How does a small helical protein get a grip on a surface where greasy and charged groups lie side by side? The target is a peptidyl-prolyl cis-trans isomerase from Parabacteroides, possibly a single domain of it, and the site mixes aromatic and aliphatic side chains with acidic and basic ones along a helix and neighbouring loops. A binder has to cover the nonpolar parts without leaving polar groups cut off from both water and a partner. Every structure and binding outcome described here comes from a computer prediction, not an experiment.

The target sequence is: MRSIYAVACSAMVMLSAFTACSNDDNNSFELTPEQIAHYEKNREYIREKKQEKDADGKLVYEQLVKYGDTTLYRVIDRKAETPKYPTSSSNLNFELDGHFIDGTTFQNKIKENFVVGNLITGLKGVILETSVGDSIEAILPSTLGYDYQLGQGNIPFGSTLIFNYRVEEAK

The starting minibinder, 67 residues long, is: MSKEERIKKIIELVENGQDEEAKEMLRESSHSVKTAAFLYFLYESRNIKHADLVLSVLYEEYKANNQ

Here is the predicted structure of the unmutated complex.
Amino acid sequence: MRSIYAVACSAMVMLSAFTACSNDDNNSFELTPEQIAHYEKNREYIREKKQEKDADGKLVYEQLVKYGDTTLYRVIDRKAETPKYPTSSSNLNFELDGHFIDGTTFQNKIKENFVVGNLITGLKGVILETSVGDSIEAILPSTLGYDYQLGQGNIPFGSTLIFNYRVEEAK
Amino acid sequence: MSKEERIKKIIELVENGQDEEAKEMLRESSHSVKTAAFLYFLYESRNIKHADLVLSVLYEEYKANNQ
Repeated sequence: MRSIYAVACSAMVMLSAFTACSNDDNNSFELTPEQIAHYEKNREYIREKKQEKDADGKLVYEQLVKYGDTTLYRVIDRKAETPKYPTSSSNLNFELDGHFIDGTTFQNKIKENFVVGNLITGLKGVILETSVGDSIEAILPSTLGYDYQLGQGNIPFGSTLIFNYRVEEAK
Repeated sequence: MSKEERIKKIIELVENGQDEEAKEMLRESSHSVKTAAFLYFLYESRNIKHADLVLSVLYEEYKANNQ
């Protein structure tokens, strides 16, 4: 089964999309009003979560400003051990599931083995900052997940990706 | 001014930090011109801040059409 959290193929030639949008309506690079609204709704979710505070007035999510955008994350369940952080070359055993902002699942819980450096950009970023053993919720903007033209089957353009993961082992 | 020339001018304005001029020109442009500028910043230049500027105008258009 192809991994939906791995780096996809290189970006397509976007120059033709630029030119085709100026020509006519039969080019698939145009975005519908519904796609624009979806993209904005998904980005607004992140802007709202950036500002979410708990009962003590403390921000609920850590903000990772890296790779040209912001990923949010928090520790759901912290384990009692000395923190151990993976590196880009680490080979992970981890469990992971994923859903959209409306709660719809795009990835049922699965256990995977994968090298950190080969993960999609937003997930790589958070895994480097979180300890082996901890249960993490990570909220990725679509820009740090997939280009809309290179997305995995059921992931619409502009979708924020909400992962829950736990790294069981990093070698 | 052709659509292509209009798109190039909008991109220039955004890249030069002339945000309000770019937004004004975007508001006067067709949906396809706005979409092309958005996709350029999202995928060609990969500049999310600039893409978000164009998106703000696209979203104004969407809201206006929904009353």

The binder meets the site mainly through its third and fourth helices. Each mutant carries one substitution and is compared with the parent, meaning the best design up to that point.

What happens when binder Asp52 is changed to Glu?

The mutant is level with the parent in silico, so Asp stays. From the fourth helix, Asp52 forms a salt bridge with target Arg43. Glu, longer by a methylene, keeps that pairing and also reaches target Arg47. The binder shifts, however, and its Lys3 and Leu39 lose touch with target Ser22 and Leu31, respectively. The gain and the losses may cancel.

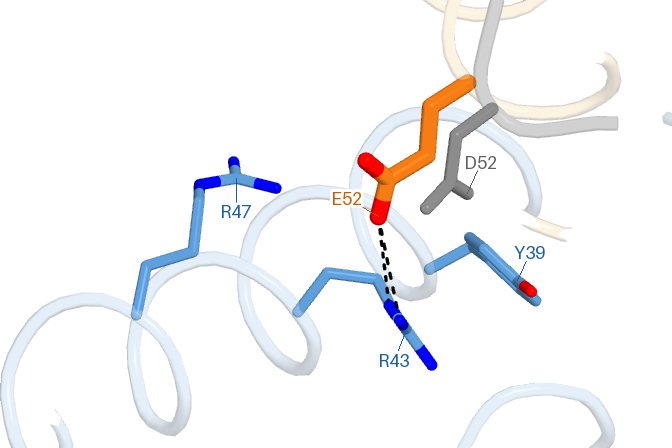
Binder Asp52 to Glu, with the old side chain in gray, the new one in orange, and target Tyr39, Arg43 and Arg47 in blue. Dashes in these pictures mark polar contacts in a single prediction; some don't hold up in repeat predictions, and the text doesn't count them.

How does the binder respond to changing Leu58 to Met?

By the model, it is about as likely to bind as before, and Leu is retained. Either side chain rests against target Ile36 from the fourth helix, so flexible Met seems to do the same nonpolar job as branched Leu. Contacts rearrange elsewhere, with binder Lys3 trading target Ser22 for a hydrogen bond to target Ser28, but no net benefit follows.

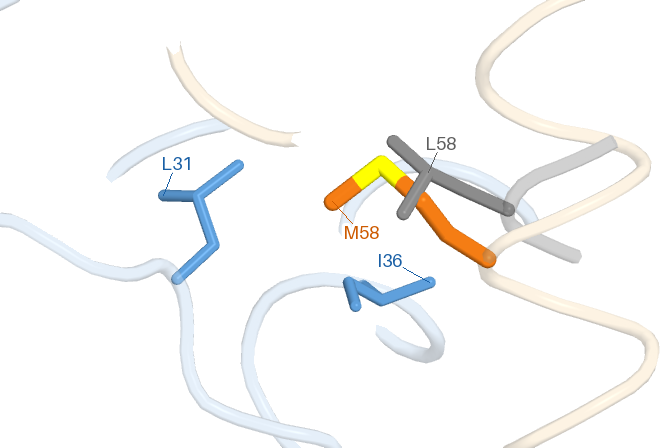
Binder Leu58 to Met, beside target Leu31 and Ile36.

What about Leu39 to Phe, in the binder's third helix?

This mutant outperforms the parent in silico by a wide margin and becomes the new parent. Leu39 lies against target Phe29 and Leu31. Phe keeps those neighbours and extends to target Phe157, so the broad ring probably helps by joining nonpolar residues from separate loops. Elsewhere, binder Tyr59 picks up target Ile36, while binder Lys3 leaves target Ser22.

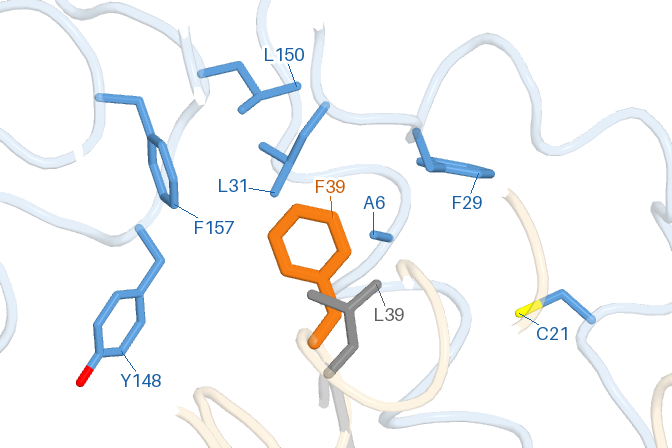
Binder Leu39 to Phe, among target residues including Phe29, Leu31, Leu150 and Phe157.

Does it matter if binder Ile48 is changed to Leu?

The model makes this mutant far less likely to bind, and it is dropped. At the start of the fourth helix, Ile48 touches target Asp69 and Thr143, and so does Leu. The two isomers differ in where they branch, which could affect local fit, but the contacts do not explain so large a decline.

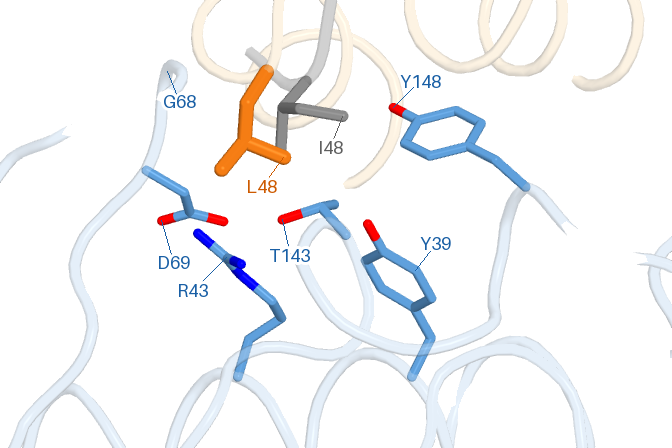
Binder Ile48 to Leu, near target Gly68, Asp69 and Thr143.

What comes of changing binder Thr35 to Glu?

The result underperforms heavily in silico, so Thr remains. In the parent, this third-helix residue sits against target Glu30. The new Glu instead contacts target Leu31 and hydrogen bonds to its backbone, while the binder moves and the backbone of its Leu42 gains a hydrogen bond to target Tyr148. Placing a carboxylate near acidic Glu30, or partly removing it from water, may cost more than the new bonds return.

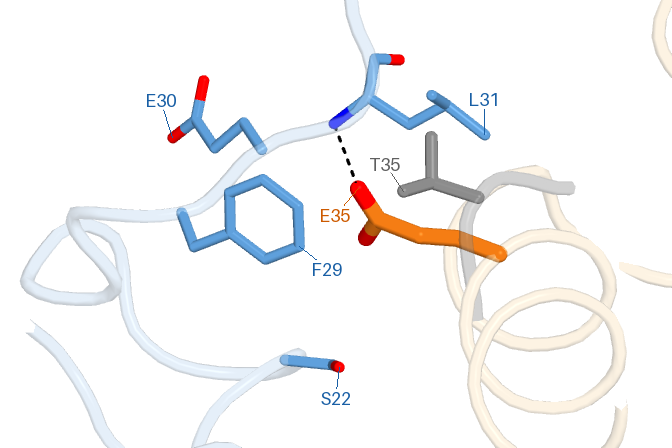
Binder Thr35 to Glu, with target Phe29, Glu30 and Leu31.

How does Ile48 to Pro affect the binder?

It is more likely to bind, by the model, and Pro48 is carried forward alongside Phe39. Pro retains the contacts with target Asp69 and Thr143 and adds target Gly68, and the backbone of binder Leu42 hydrogen bonds to target Tyr148. Proline disrupts the middle of a helix but is often comfortable in the first turn. Its compact ring may steady that turn and fit the target more closely than Ile or Leu.

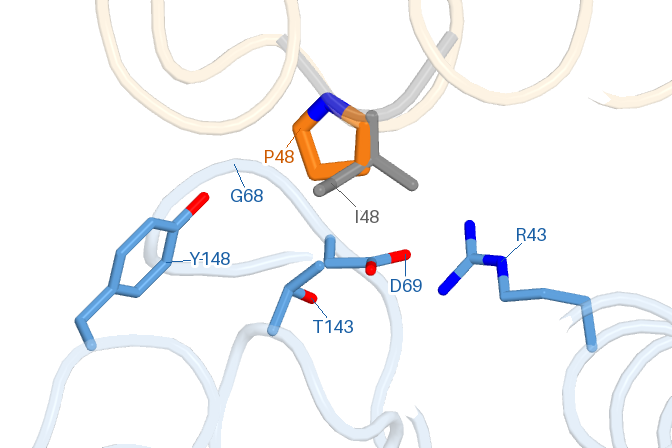
Binder Ile48 to Pro, next to target Gly68, Asp69, Thr143 and Tyr148.

With Phe39 and Pro48 in the binder, what does Asp52 to Glu do?

Mutant and parent perform about equally in silico, and Asp is kept. Glu lies along target Arg43 and extends the salt bridging from that residue to target Arg47, again with a change in how the binder sits. Exposed charge pairs compete with water, which may be why the added pairing brings no clear advantage.

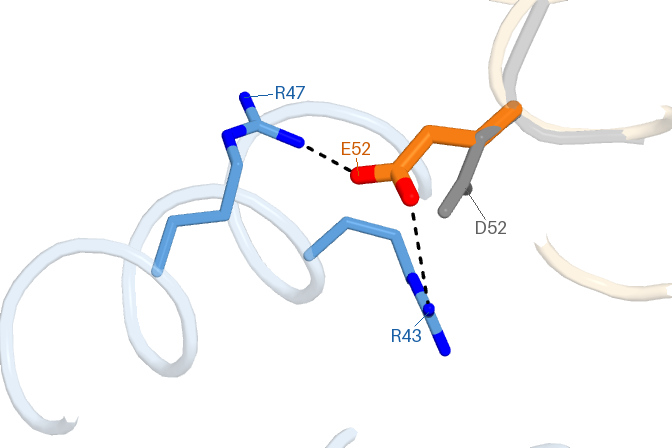
Binder Asp52 to Glu, with target Arg43 and Arg47.

What follows from changing binder Phe39 to Ile?

Binding becomes less likely, by the model, so Phe stays. In this parent the ring touches target Phe29 and Leu31, whereas Ile reaches only Phe29. Binder Tyr59 also loses target Ile36. Together with the earlier result for Leu, this suggests that the position needs the reach or flat face of a ring as well as hydrophobicity.

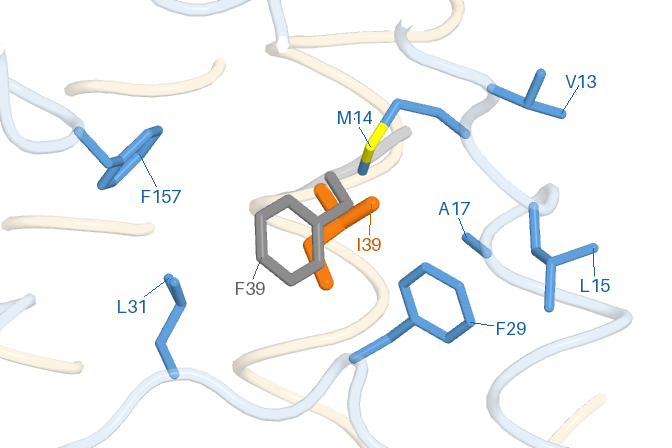
Binder Phe39 to Ile, among target residues including Phe29, Leu31 and Phe157.

Where does Tyr62 to Phe leave the binder?

It underperforms the parent in silico, and the substitution is set aside. Both rings meet target Pro33 and Ala37 from late in the fourth helix, so the contacts offer no explanation. The missing hydroxyl might suit a partly exposed edge of the interface, where it can face water.

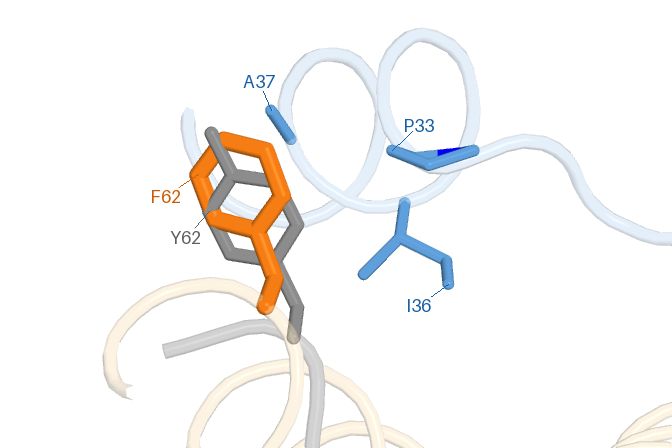
Binder Tyr62 to Phe, beside target Pro33, Ile36 and Ala37.

And if binder Leu58 is changed to Tyr?

By the model, the mutant is much less likely to bind, and Leu is kept. Leu58 leans on target Ile36, but with Tyr the binder cannot be placed reliably, so its new contacts are unknown. Since Met is tolerated here, a plausible reading is that the space accepts an aliphatic chain but not a bulky ring with a polar tip.

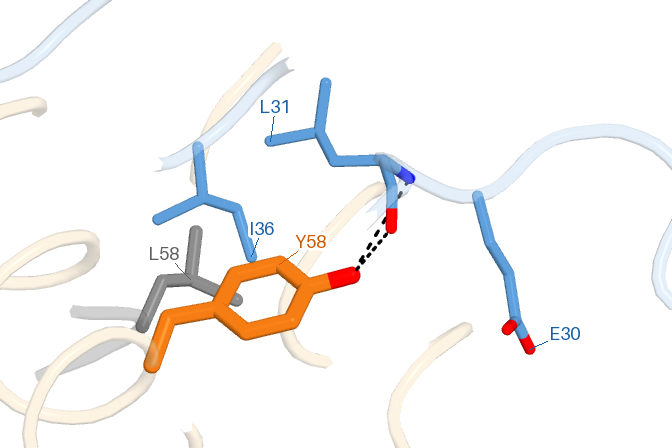
Binder Leu58 to Tyr, with target Glu30, Leu31 and Ile36.

What is the effect of Tyr43 to Arg in the binder's third helix?

The mutant outperforms the parent in silico and takes its place. Tyr contacts target Val13, Asp147 and Tyr148 and hydrogen bonds to the backbone of Asp147. Arg bonds instead to the backbone of target Tyr148 and lies against that residue and Leu150. Its long chain and hydrogen-donating tip seem well matched to this loop.

Neighbouring binder residues may contribute too. Phe39 touches target Phe157, Arg46 hydrogen bonds to target Tyr148, and Leu42 meets target Asp147 while giving up its own backbone bond to Tyr148.

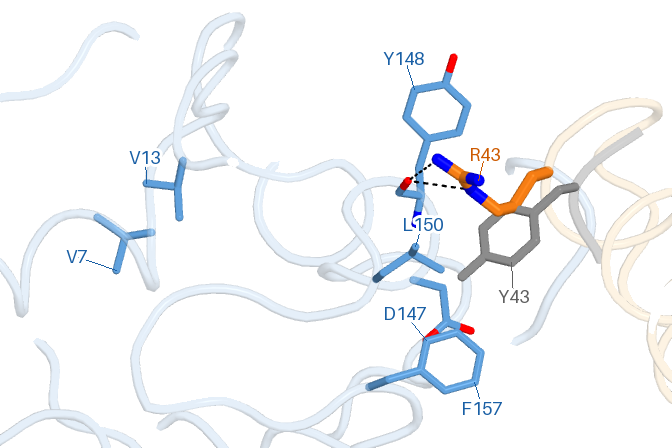
Binder Tyr43 to Arg, near target Asp147, Tyr148, Leu150 and Phe157.

Now that the binder also carries Arg43, how does Asp52 to Glu fare?

It underperforms in silico, leaving Asp in place. As before, Asp pairs with the target's Arg43, and Glu bridges to the target's Arg47 as well. These contacts do not explain the decline, although the longer chain may cost more to hold still. A substitution that is neutral in one parent can be unfavorable in another.

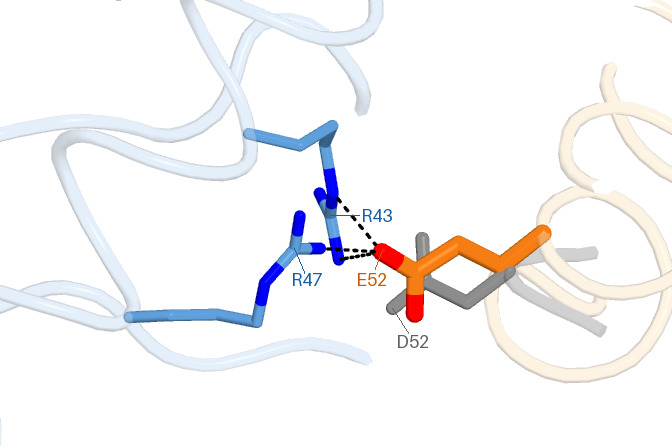
Binder Asp52 to Glu, shown beside the target's Arg43 and Arg47.

What does the model make of binder Leu55 to Phe?

It finds the mutant about as likely to bind as the parent, which stays unchanged. Leu55, in the fourth helix, contacts target Tyr39 and Glu40, and Phe adds target Ile36. Binder Tyr62 also gains Ile36, but binder Leu58 loses it. Binder Leu42 parts from target Tyr39, and binder Arg46 loses its hydrogen bond to target Tyr148. The larger ring appears to redistribute contacts without improving the overall fit.

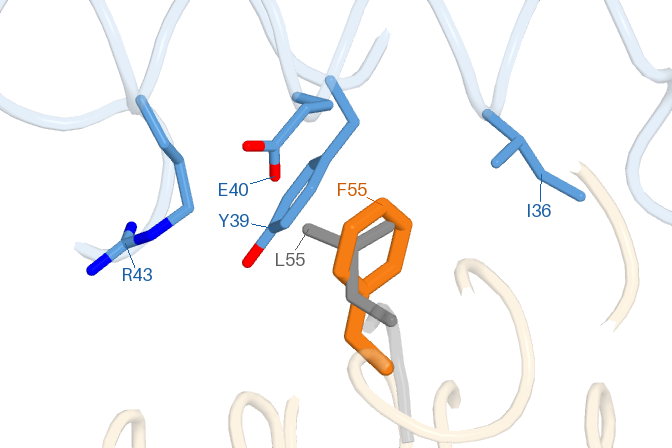
Binder Leu55 to Phe, with target Ile36, Tyr39, Glu40 and Arg43.

How about Met25 to Leu, in the binder's second helix?

Performance in silico is essentially unchanged, and Met is retained. Neither side chain makes a lasting contact with the target, so a conservative exchange here probably has little bearing on the interface.

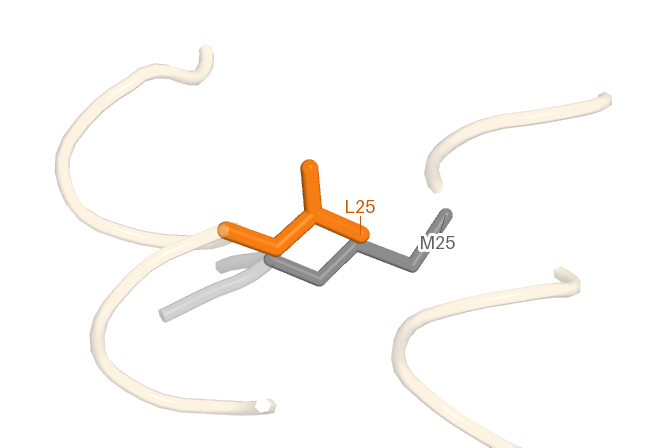
Binder Met25 to Leu, with no target residue near enough to be drawn.

What happens on changing binder Tyr59 to Gln?

The mutant is far less likely to bind, by the model, and is discarded. From the fourth helix, Tyr59 covers target Ile36 and Glu40. The Gln mutant yields no trustworthy arrangement of the complex to compare. Gln is polar but lacks a broad ring, so lost cover over the target helix is a possible cause.

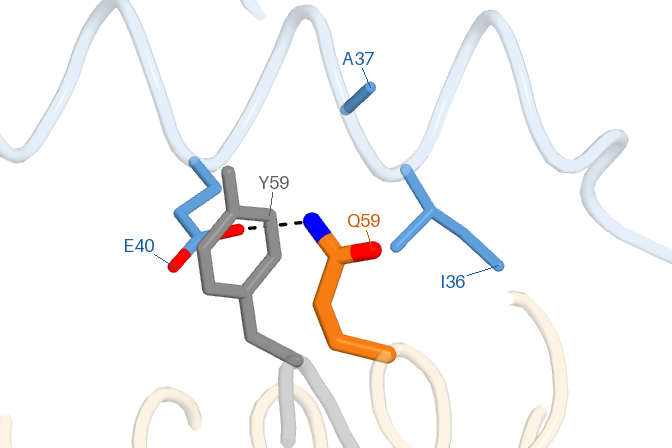
Binder Tyr59 to Gln, beside target Ile36, Ala37 and Glu40.

What does Asn66 to Phe do at the binder's C-terminal end?

The mutant greatly underperforms in silico, so Asn stays. Asn66 only grazes target Pro33, while Phe settles against it. Far from this spot, binder Thr35, Leu42 and Arg43 lose their respective contacts with target Leu31, Tyr39 and Leu150. Engaging the tip of the fourth helix may come at the expense of the third helix's fit.

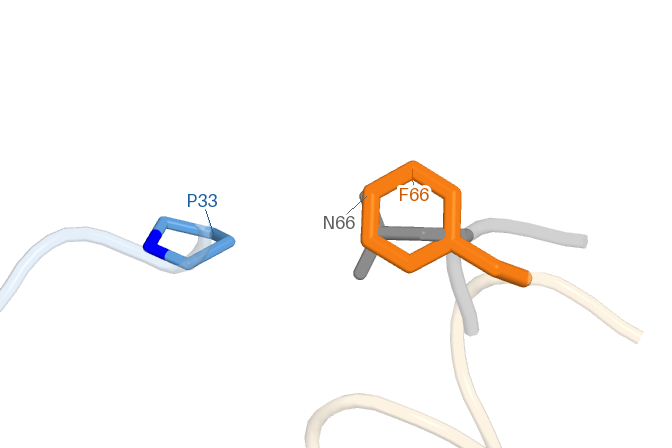
Binder Asn66 to Phe, next to target Pro33.

How does the binder take to Leu42 to Val?

It is less likely to bind, by the model, and Leu is kept. From the third helix, Leu42 spans target Tyr39, Asp147 and Phe157. The shorter Val reaches only Phe157, and binder Arg46 loses its hydrogen bond to target Tyr148. Leu's length probably lets it link the target's helix and loops, and Val's lower preference for helices may add to the cost.

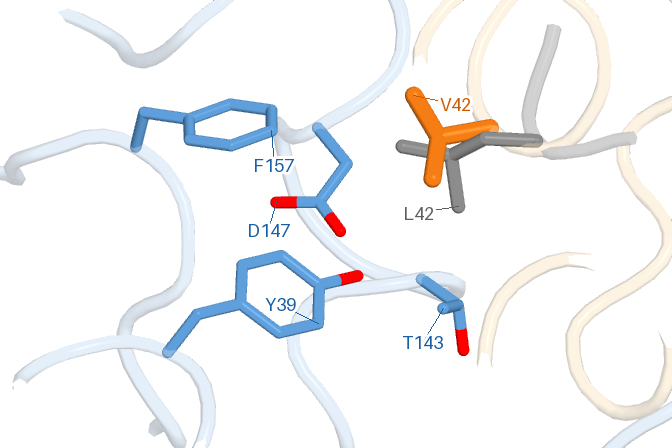
Binder Leu42 to Val, among target Tyr39, Thr143, Asp147 and Phe157.

Which design comes out best overall?

It is the one combining Leu39 to Phe, Ile48 to Pro and Tyr43 to Arg. It far outperforms the starting binder in silico, and its interface is predicted with confidence.

Its sequence is: MSKEERIKKIIELVENGQDEEAKEMLRESSHSVKTAAFFYFLRESRNPKHADLVLSVLYEEYKANNQ

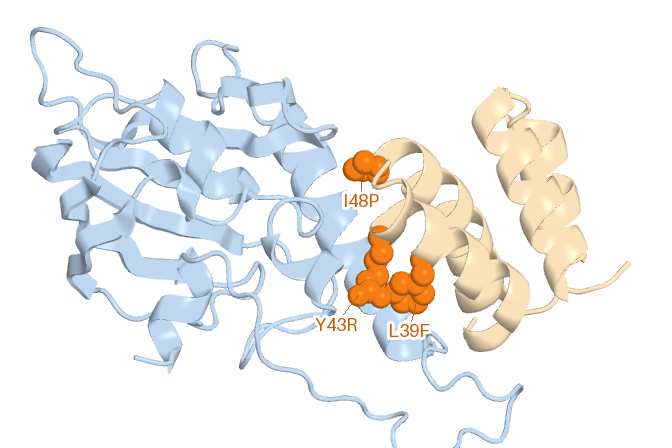
The whole final complex, with the target in pale blue, the binder in pale orange, and the side chains that differ from the start as orange spheres.

What, then, does this target want from a binder?

On the binder's third helix, the predictions favor a nonpolar cluster with enough reach to join separate parts of the target. Phe38, an aromatic ring at 39 and Leu at 42 together cover target Leu31, Tyr39, Leu150 and Phe157. Polar groups flank the cluster: binder Arg43, preferred over Tyr, joins Arg46 in hydrogen bonding to target Tyr148, and binder His31 bonds to the backbone of target Leu31. The roles of binder His31, Phe38 and Arg46 rest on modelled contacts alone, since no mutant alters them.

On the fourth helix, the predictions favor compact Pro at 48 against target Gly68, Asp69 and Thr143, and short, acidic Asp at 52 opposite target Arg43. Facing the target helix from Pro33 to Glu40, they accept Leu or Phe at binder position 55 and Leu or Met at 58, and prefer Tyr at 59 and 62.

The binder substitutions they most strongly disfavor are Glu at 35, Leu at 48, Tyr at 58, Gln at 59 and Phe at 66, with smaller penalties for Ile at 39, Val at 42, Phe at 62 and, in the final design, Glu at 52. An added salt bridge, hydrogen bond or ring does not by itself improve predicted binding, so each has to be weighed together with what happens across the rest of the interface.